# An antibody Fv against an acid-rimmed sheet on a phage protein

The site on this phage protein posed a mixed chemical problem. Its strands exposed hydrophobic side chains among polar ones, while the surrounding loops were rich in carboxylates. A binder had to cover the greasy patches without leaving nearby charges stripped of both water and partners.

Target sequence: MPVTFEQLRIMMKESGMPVYRDDAPTTAEYPYIVYEFVNEQYKRSSNKVILDLPLYQIAVITDGTELDYKPLKEVFNQYGVEYSQFDGIPYDENDATITQFITMVRCVNE

Starting Fv: VH: QVQLQQSGAELVKPGASVKLSCKASGYSFRYMFMNWVRQRPEQGLEWIGWILLGFGDTQYNEKFKGKATLTTDTSSSTAYMQLSRLTSEDSAVYFCARILLHHGSSYWGQGTLVTVSA VL: DIVMTQSPATLSVTPGDRVSLSCRASQSIGRRLHWYQQKSHESPRLLIKYVSRLESGIPSRFSGSGSGSDFTLSINSVEPEDVGVYYCQNGDPRTVTFGAGTKLELK

Structure prediction before any mutation:
Amino acid sequence: MPVTFEQLRIMMKESGMPVYRDDAPTTAEYPYIVYEFVNEQYKRSSNKVILDLPLYQIAVITDGTELDYKPLKEVFNQYGVEYSQFDGIPYDENDATITQFITMVRCVNE
Amino acid sequence: QVQLQQSGAELVKPGASVKLSCKASGYSFRYMFMNWVRQRPEQGLEWIGWILLGFGDTQYNEKFKGKATLTTDTSSSTAYMQLSRLTSEDSAVYFCARILLHHGSSYWGQGTLVTVSA
Amino acid sequence: DIVMTQSPATLSVTPGDRVSLSCRASQSIGRRLHWYQQKSHESPRLLIKYVSRLESGIPSRFSGSGSGSDFTLSINSVEPEDVGVYYCQNGDPRTVTFGAGTKLELK
Repeated sequence: MPVTFEQLRIMMKESGMPVYRDDAPTTAEYPYIVYEFVNEQYKRSSNKVILDLPLYQIAVITDGTELDYKPLKEVFNQYGVEYSQFDGIPYDENDATITQFITMVRCVNE
Repeated sequence: QVQLQQSGAELVKPGASVKLSCKASGYSFRYMFMNWVRQRPEQGLEWIGWILLGFGDTQYNEKFKGKATLTTDTSSSTAYMQLSRLTSEDSAVYFCARILLHHGSSYWGQGTLVTVSA
Repeated sequence: DIVMTQSPATLSVTPGDRVSLSCRASQSIGRRLHWYQQKSHESPRLLIKYVSRLESGIPSRFSGSGSGSDFTLSINSVEPEDVGVYYCQNGDPRTVTFGAGTKLELK
């Protein structure tokens, strides 16, 4: 099901993790969510923009394992959100204990 | 550790095209925004555009639309930039880079020198 | 497009000096402002992300401040190895821009 950005923001909070846009404070406790705007597509009718389709990249930042992103995935599954495959990659190449688990969600805003 | 390895220097004539490559290694390719940046002699950094490697989505600096074309080969973890209708103004070092657009680290290739000479 | 204006263009210093490099955006960019260092014949490297967050492995003498459209990179005691050009970067993924750079050189 397509979701608005406001719905997506609420769902991220429902995961039980702190949620930050773009960057988290240095005092943030693991795990937490950081999301960022990527780009926007437009849906048109009669040469007029009728829908904005913003894409968001969402990362769960953790010093733990892949189990830490599961609460977010469960919320997305519960609401039928279309999200891309979660991939785990190093968050900081100088600290291998911190992993980010990344997905993407395209929203619909009117 | 992320590494970005760029193709070797190019010497080309005006009007020609060239295709530069950038091979990524070290972690997941899918969510990497591969940026291309030009640095002409004794000048600053100019952003050309990025390609989202796993998806093929692109964003271009308006100045480089029609000049640069970004593509990717996910099976080889390689990004490409084709530069068309080269002039002497295109003589520069071209970097591929993960510049900071999204949370995480930044990493730069070693640069590829392109020389356009009659 | 967002224009990034850096000043001064060149800064001549003595080791031990405290210096500040200015970067101004033509419109507000929030906290999506990053600083890079480029030494002669090298690729740029990230110093500071999101205005003030020091990248791992960067000496603590570097710091960043500012918000919105007015940003500063500070070095509290310059060392000879800090010679190079410093660029600010607008991190808007739709239209990325770099400043023209500030060249830091020794007297």

Every structure and outcome here was a computer prediction, with nothing measured at the bench. Binder residues are marked HC (heavy chain) or LC (light chain), and unmarked residues belong to the target. Numbering runs sequentially along each chain. Each candidate was made from, and compared with, the working design, meaning the best so far.

## CDR-H1 and the strands

The first candidate combined HC Tyr31 to Asn, LC Arg32 to Ser and LC Ser56 to Thr, and was expected to be a weaker binder. HC Tyr31 had packed against Asp87, Ile102, Thr103 and Met104 while hydrogen bonding to Ser84 and the Gln85 backbone. Asparagine added hydrogen bonds but covered less of that surface. LC Thr56 gained a hydrogen bond to Asp92, whereas LC Ser32 gave up the salt bridge to Asp22, a plausible cost beside an acidic loop.

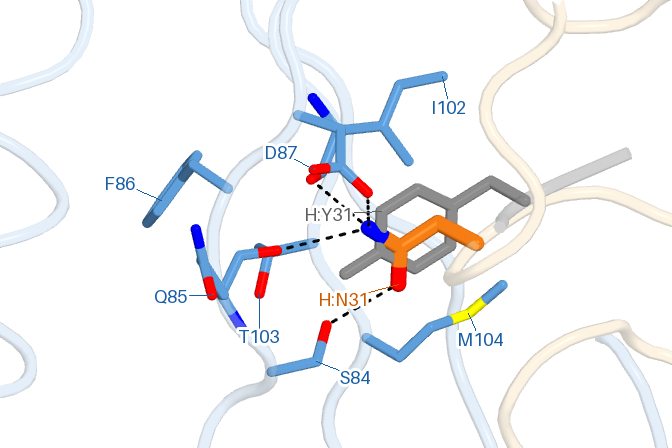
HC Tyr31 to Asn near Ser84, Asp87 and Ile102, with the old side chain gray, the new one orange and target residues blue. Dashes in these pictures mark polar contacts in a single prediction; some don't hold up in repeat predictions, and the text doesn't count them.

HC Tyr31 to His with LC Tyr50 to Ile had a neutral predicted effect, so the working design stood. Histidine, also a polar ring, still packed on Asp87, Ile102 and Met104 and hydrogen bonded to Ser84. LC Ile50 rested on Asp23 as tyrosine had.

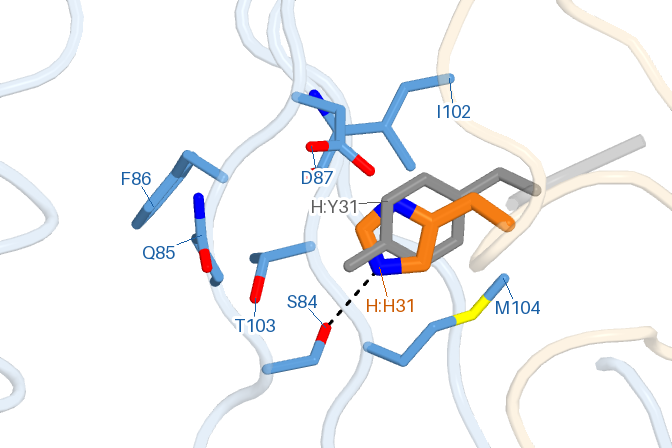
HC Tyr31 to His among Ser84, Asp87, Ile102 and Met104.

For HC Tyr31 to Lys with HC Gly104 to Asn, the predicted effect was negative. Lysine formed a salt bridge with Asp87 but missed Ser84, and HC Arg30 lost its own bridge to Asp87, suggesting that the two cations competed. HC Asn104 gained a hydrogen bond to Gln100, while HC His102 lost one to Glu36.

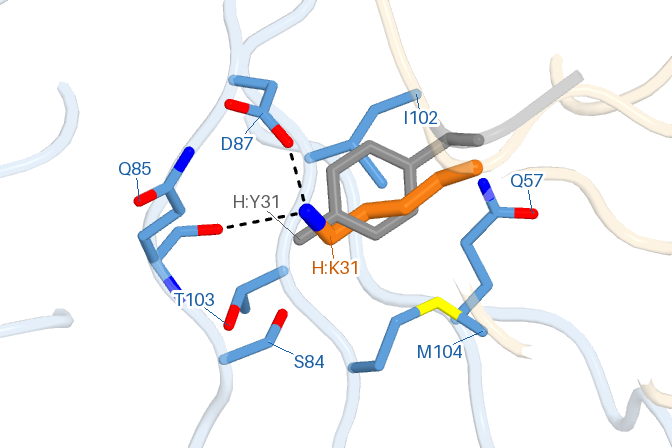
HC Tyr31 to Lys beside Gln85, Asp87 and Met104.

## The light chain at Asp22 and Glu36

LC Arg32 to Lys with LC Arg94 to Gln was expected to give a stronger binder, and became the working design. The arginine at LC position 32 had paired with Asp22 alone; lysine bridged both Asp22 and Glu36. LC Gln94 kept the packing on Phe37, which apparently needed no charge. HC His103 also gained hydrogen bonds to Gln57 and Gln100. The wider ion pairing was an attractive explanation, though neither mutation was tested alone.

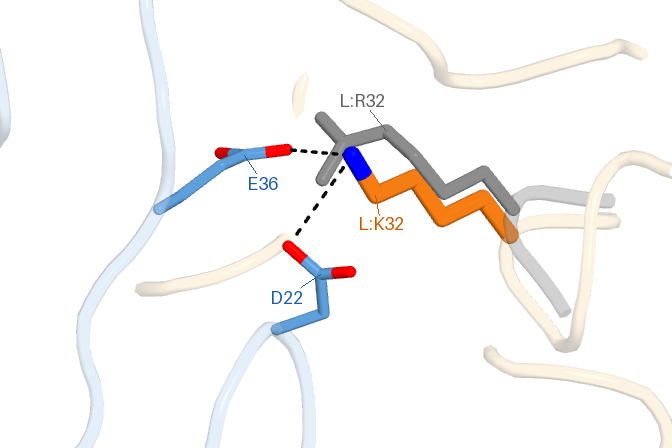
LC Arg32 to Lys with Asp22 and Glu36.

## CDR-H2 and CDR-L3 around Val38 and Met104

The predicted effect of HC Asp57 to Asn, HC Ser106 to Asp and LC Pro93 to Leu was positive, and all three were carried forward. HC Asn57 gave up a salt bridge to Arg106 and only grazed Asn39 and Leu55. HC position 106 had no lasting contact before or after. LC Leu93 packed on Val38, a better hydrophobic match than proline's contact with Glu36. New packing of HC Trp50 on Asn39 and HC Leu100 on Ile89 may also have helped offset hydrogen bonds lost from CDR-H3.

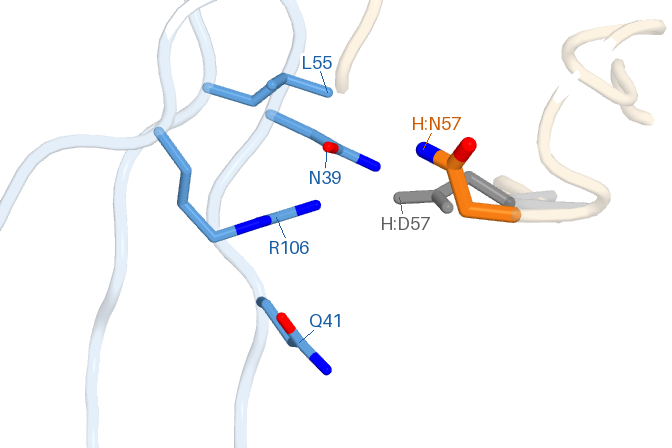
HC Asp57 to Asn near Asn39, Leu55 and Arg106.

A candidate carrying HC Leu52 to Arg and HC Ser105 to Asn was expected to be a much weaker binder. No reliable pose emerged, so there were no new contacts to read. HC Leu52 had lain against Met104, a poor place to bury a charge, while HC Ser105 had only brushed Tyr91 and Asp92.

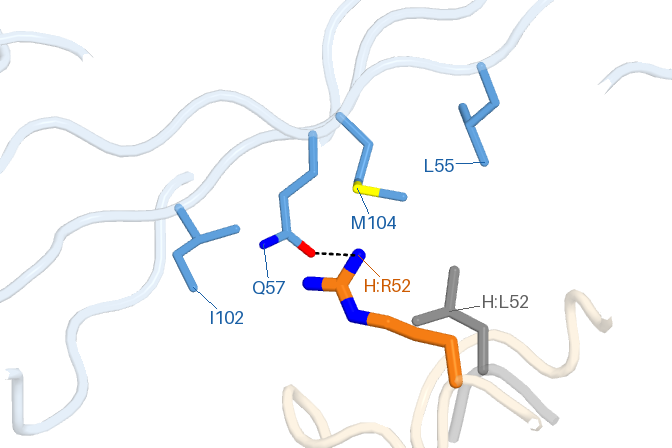
HC Leu52 to Arg near Leu55, Ile102 and Met104.

HC Leu52 to Asp with LC Leu93 to Asn had a strongly negative predicted effect. The complex again could not be placed with confidence. The leucines had covered Met104 and Val38, respectively, and both replacements were polar. Candidates with either charge at HC position 52 had now fared badly, consistent with a need for nonpolar contact, although each carried a second mutation.

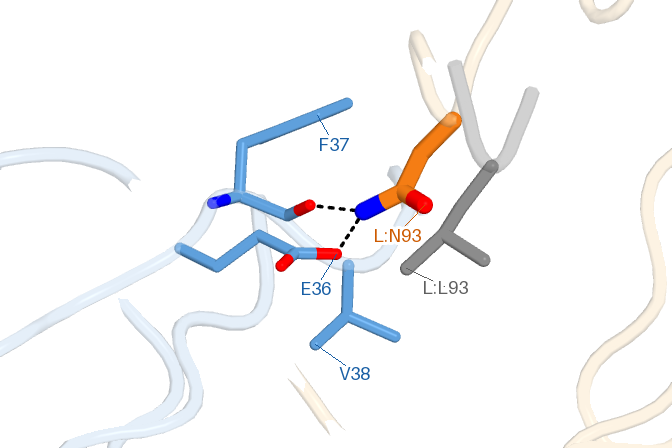
LC Leu93 to Asn beside Glu36, Phe37 and Val38.

## CDR-H3 and its neighbours

With HC Leu100 to Val, HC Leu101 to Tyr and LC Leu93 to Phe, a much weaker binder was expected. HC Val100 no longer held Ile89, and HC Tyr101 scarcely met Glu36, where leucine had packed on both Glu36 and Gln57. LC Phe93 touched Glu36 and Val38, but HC Leu52 came off Met104. The larger rings may have disturbed the fit.

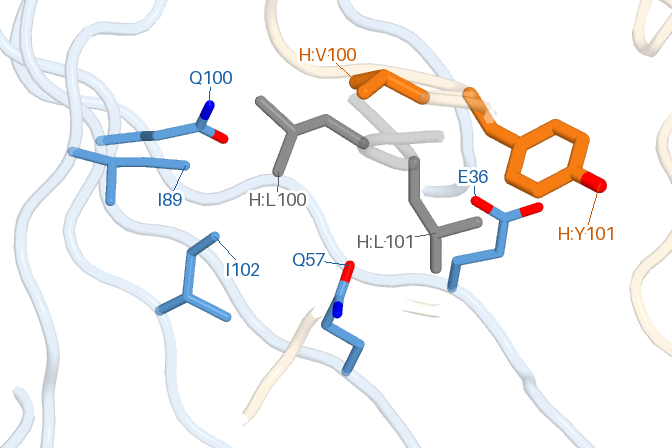
HC Leu101 to Tyr and HC Leu100 to Val near Glu36, Gln57 and Ile89.

HC Met32 to Ala, HC Gly104 to Asp and LC Asp92 to Asn had a positive predicted effect and entered the working design together. HC Ala32 gave up methionine's contact with Ile89, but HC Phe29 now packed on Asp87, Gly88 and Ile102, perhaps using the freed space. HC Asp104 packed on Tyr91 and Asp92, a loop that glycine had hardly reached, despite the like charge of Asp92. LC position 92 stayed out of steady contact.

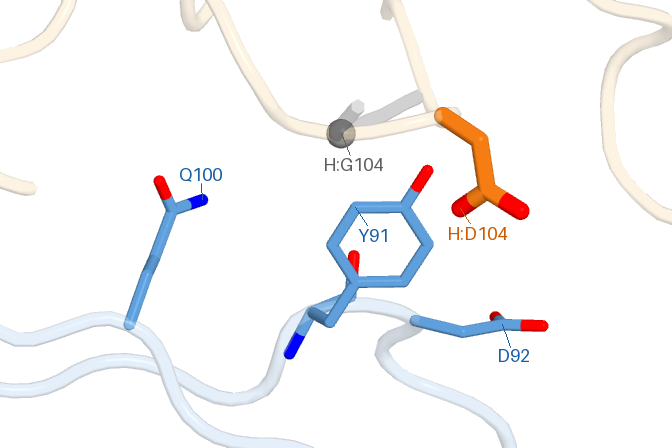
HC Gly104 to Asp beside Tyr91, Asp92 and Gln100.

HC Arg98 to Tyr, HC His102 to Asn and LC Tyr50 to Lys left predicted binding about level, and were not kept. The HC Arg98 salt bridge to Glu93 disappeared. HC Asn102 traded Val34 for Tyr91 and a backbone hydrogen bond to Gln100. LC Lys50 lost tyrosine's hydrogen bond to Glu36 but made one to the Asp22 backbone. Gains and losses seemed to cancel.

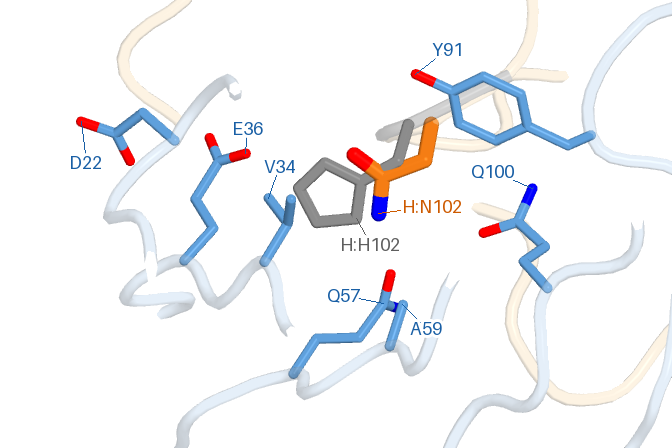
HC His102 to Asn among Val34, Tyr91 and Gln100.

The predicted effect of LC Glu55 to Ile with LC Val96 to Ile was neutral. Neither position held a steady target contact before or after, and the loss of the nearby hydrogen bond between LC Ser56 and Asp92 appeared tolerable.

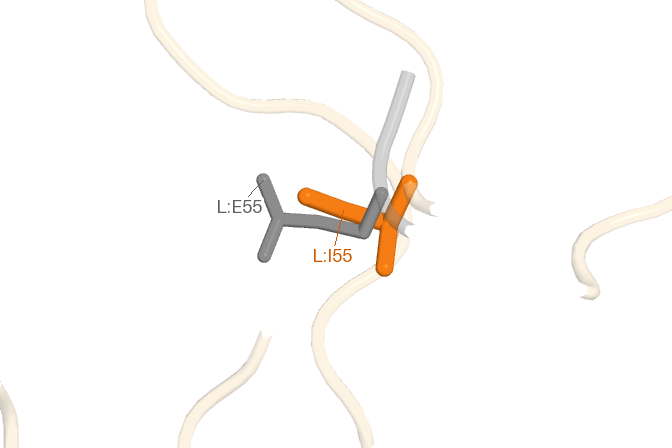
LC Glu55 to Ile, with no target residue close enough to draw.

## The Val38 strand and the acidic loops

HC Trp50 to Asn with LC Leu93 to Phe was expected to make a far weaker binder. It yielded no dependable pose. Both original side chains had packed on Val38, and the tryptophan also covered Asn39, a span that asparagine was probably too small to match. LC Phe93 had now appeared in two poor candidates, so it could have shared the blame.

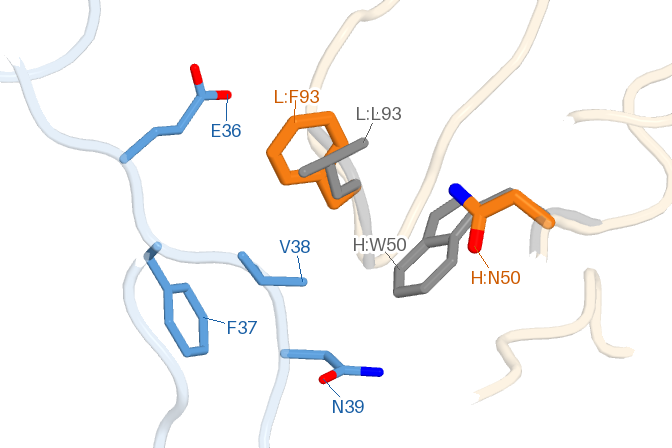
LC Leu93 to Phe and HC Trp50 to Asn near Val38 and Asn39, with the variant laid onto the earlier design's pose.

HC Arg98 to Phe, HC Tyr107 to Trp and LC Tyr50 to Ile had a negative predicted effect. Glu93 lost both its salt bridge from HC Arg98 and its hydrogen bond from HC Tyr107. LC Ile50 kept Asp23 but let go of Asp22 and Glu36. Earlier neutral candidates had replaced HC Arg98 or LC Tyr50, so the cost may have come from removing several partners of the acids at once.

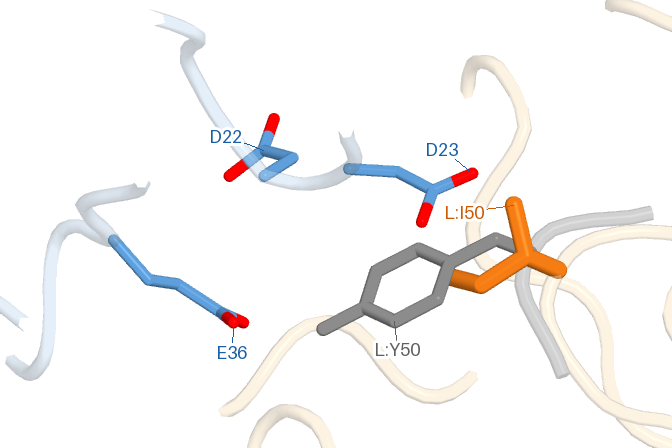
LC Tyr50 to Ile beside Asp22, Asp23 and Glu36.

HC Leu100 to Val, HC Asp106 to Asn and LC Ile29 to Val were expected to give a comparable binder. HC Val100 kept the Ile89 packing this time, and the other positions made no steady contact in either form. This suggested that the earlier setback with HC Val100 owed more to its accompanying aromatic mutations.

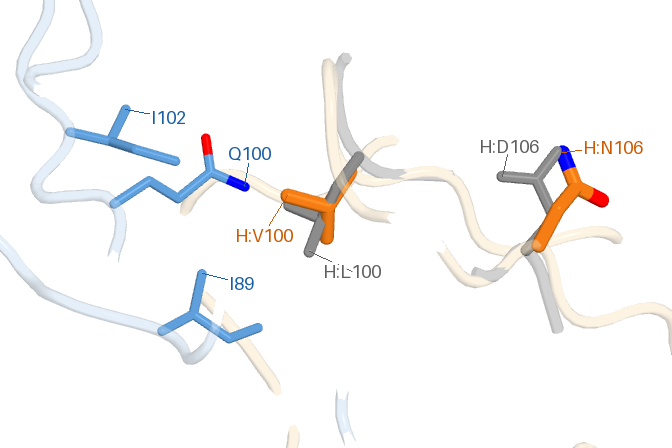
HC Leu100 to Val and HC Asp106 to Asn, with Ile89, Gln100 and Ile102.

For HC Asp104 to Thr, LC Lys32 to Leu and LC Tyr50 to Ser, the predicted effect was strongly negative. HC Thr104 kept Tyr91 and removed the like-charge pairing with Asp92. LC Leu32 still touched Asp22 but could form no salt bridges, and LC Ser50 only hydrogen bonded to Asp23. Glu36 thus lost both light-chain partners, the likeliest cause.

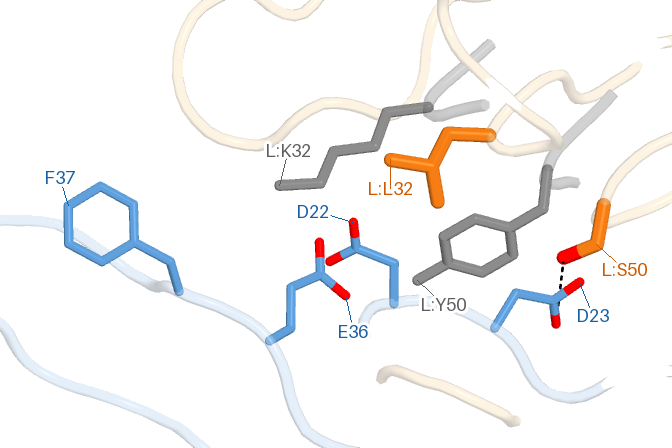
LC Lys32 to Leu and LC Tyr50 to Ser near Asp22, Asp23 and Glu36.

HC Trp50 to His, HC Asp104 to Arg and LC Lys32 to Pro were expected to produce a much weaker binder. No trustworthy pose was found. Arginine might have suited Asp92, but the candidate also shrank the ring covering Val38 and removed the cation between Asp22 and Glu36, so the mutations could not be judged separately.

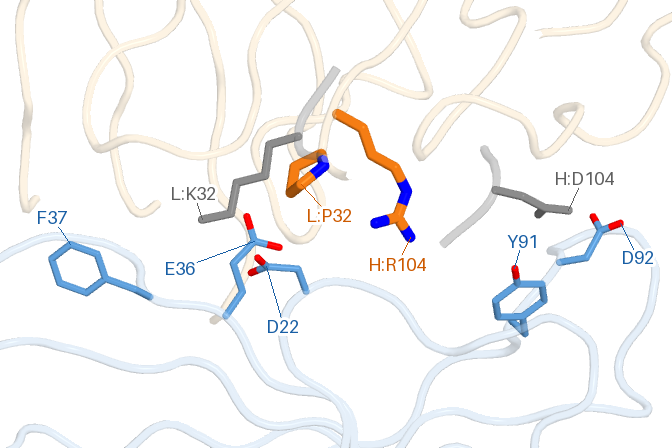
HC Asp104 to Arg and LC Lys32 to Pro with Asp22, Glu36, Tyr91 and Asp92, the variant laid onto the earlier design's pose.

## The resulting interface

The best design carried HC Ala32, Asn57, Asp104 and Asp106 with LC Lys32, Asn92, Leu93 and Gln94. It had a confidently modelled interface and was expected to be a far stronger binder than the start.

Its sequence: VH: QVQLQQSGAELVKPGASVKLSCKASGYSFRYAFMNWVRQRPEQGLEWIGWILLGFGNTQYNEKFKGKATLTTDTSSSTAYMQLSRLTSEDSAVYFCARILLHHDSDYWGQGTLVTVSA VL: DIVMTQSPATLSVTPGDRVSLSCRASQSIGRKLHWYQQKSHESPRLLIKYVSRLESGIPSRFSGSGSGSDFTLSINSVEPEDVGVYYCQNGNLQTVTFGAGTKLELK

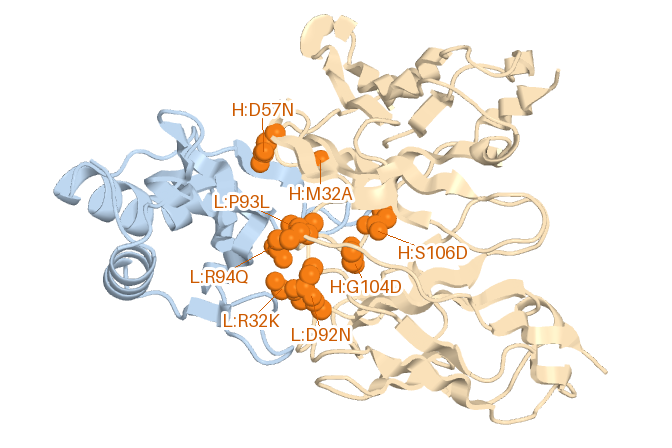
The whole final complex, with the target pale blue, the binder pale orange and side chains that differ from the start as orange spheres.

The predictions favored hydrophobic cover on the strands: HC Trp50 and LC Leu93 over Val38, HC Leu52 on Met104, and HC Leu100 (or valine) and HC Phe29 against Ile89. HC position 31 suited a polar ring, tyrosine or histidine, able to pack on Ile102 while hydrogen bonding to Ser84.

At the acidic rim, they favored cations and hydrogen-bond donors, above all LC Lys32 between Asp22 and Glu36, supported by LC Arg31 and LC Arg53 at Asp23, HC Arg30 at Asp87, and HC Arg98 and HC Tyr107 at Glu93. Charge alone was an incomplete guide, since HC Asp104 was tolerated beside Asp92. The changes to avoid, all seen only in combinations, were a charge at HC position 52, a smaller residue at HC position 50, an aromatic ring at LC position 93 or HC position 101, and loss of the cation at LC position 32.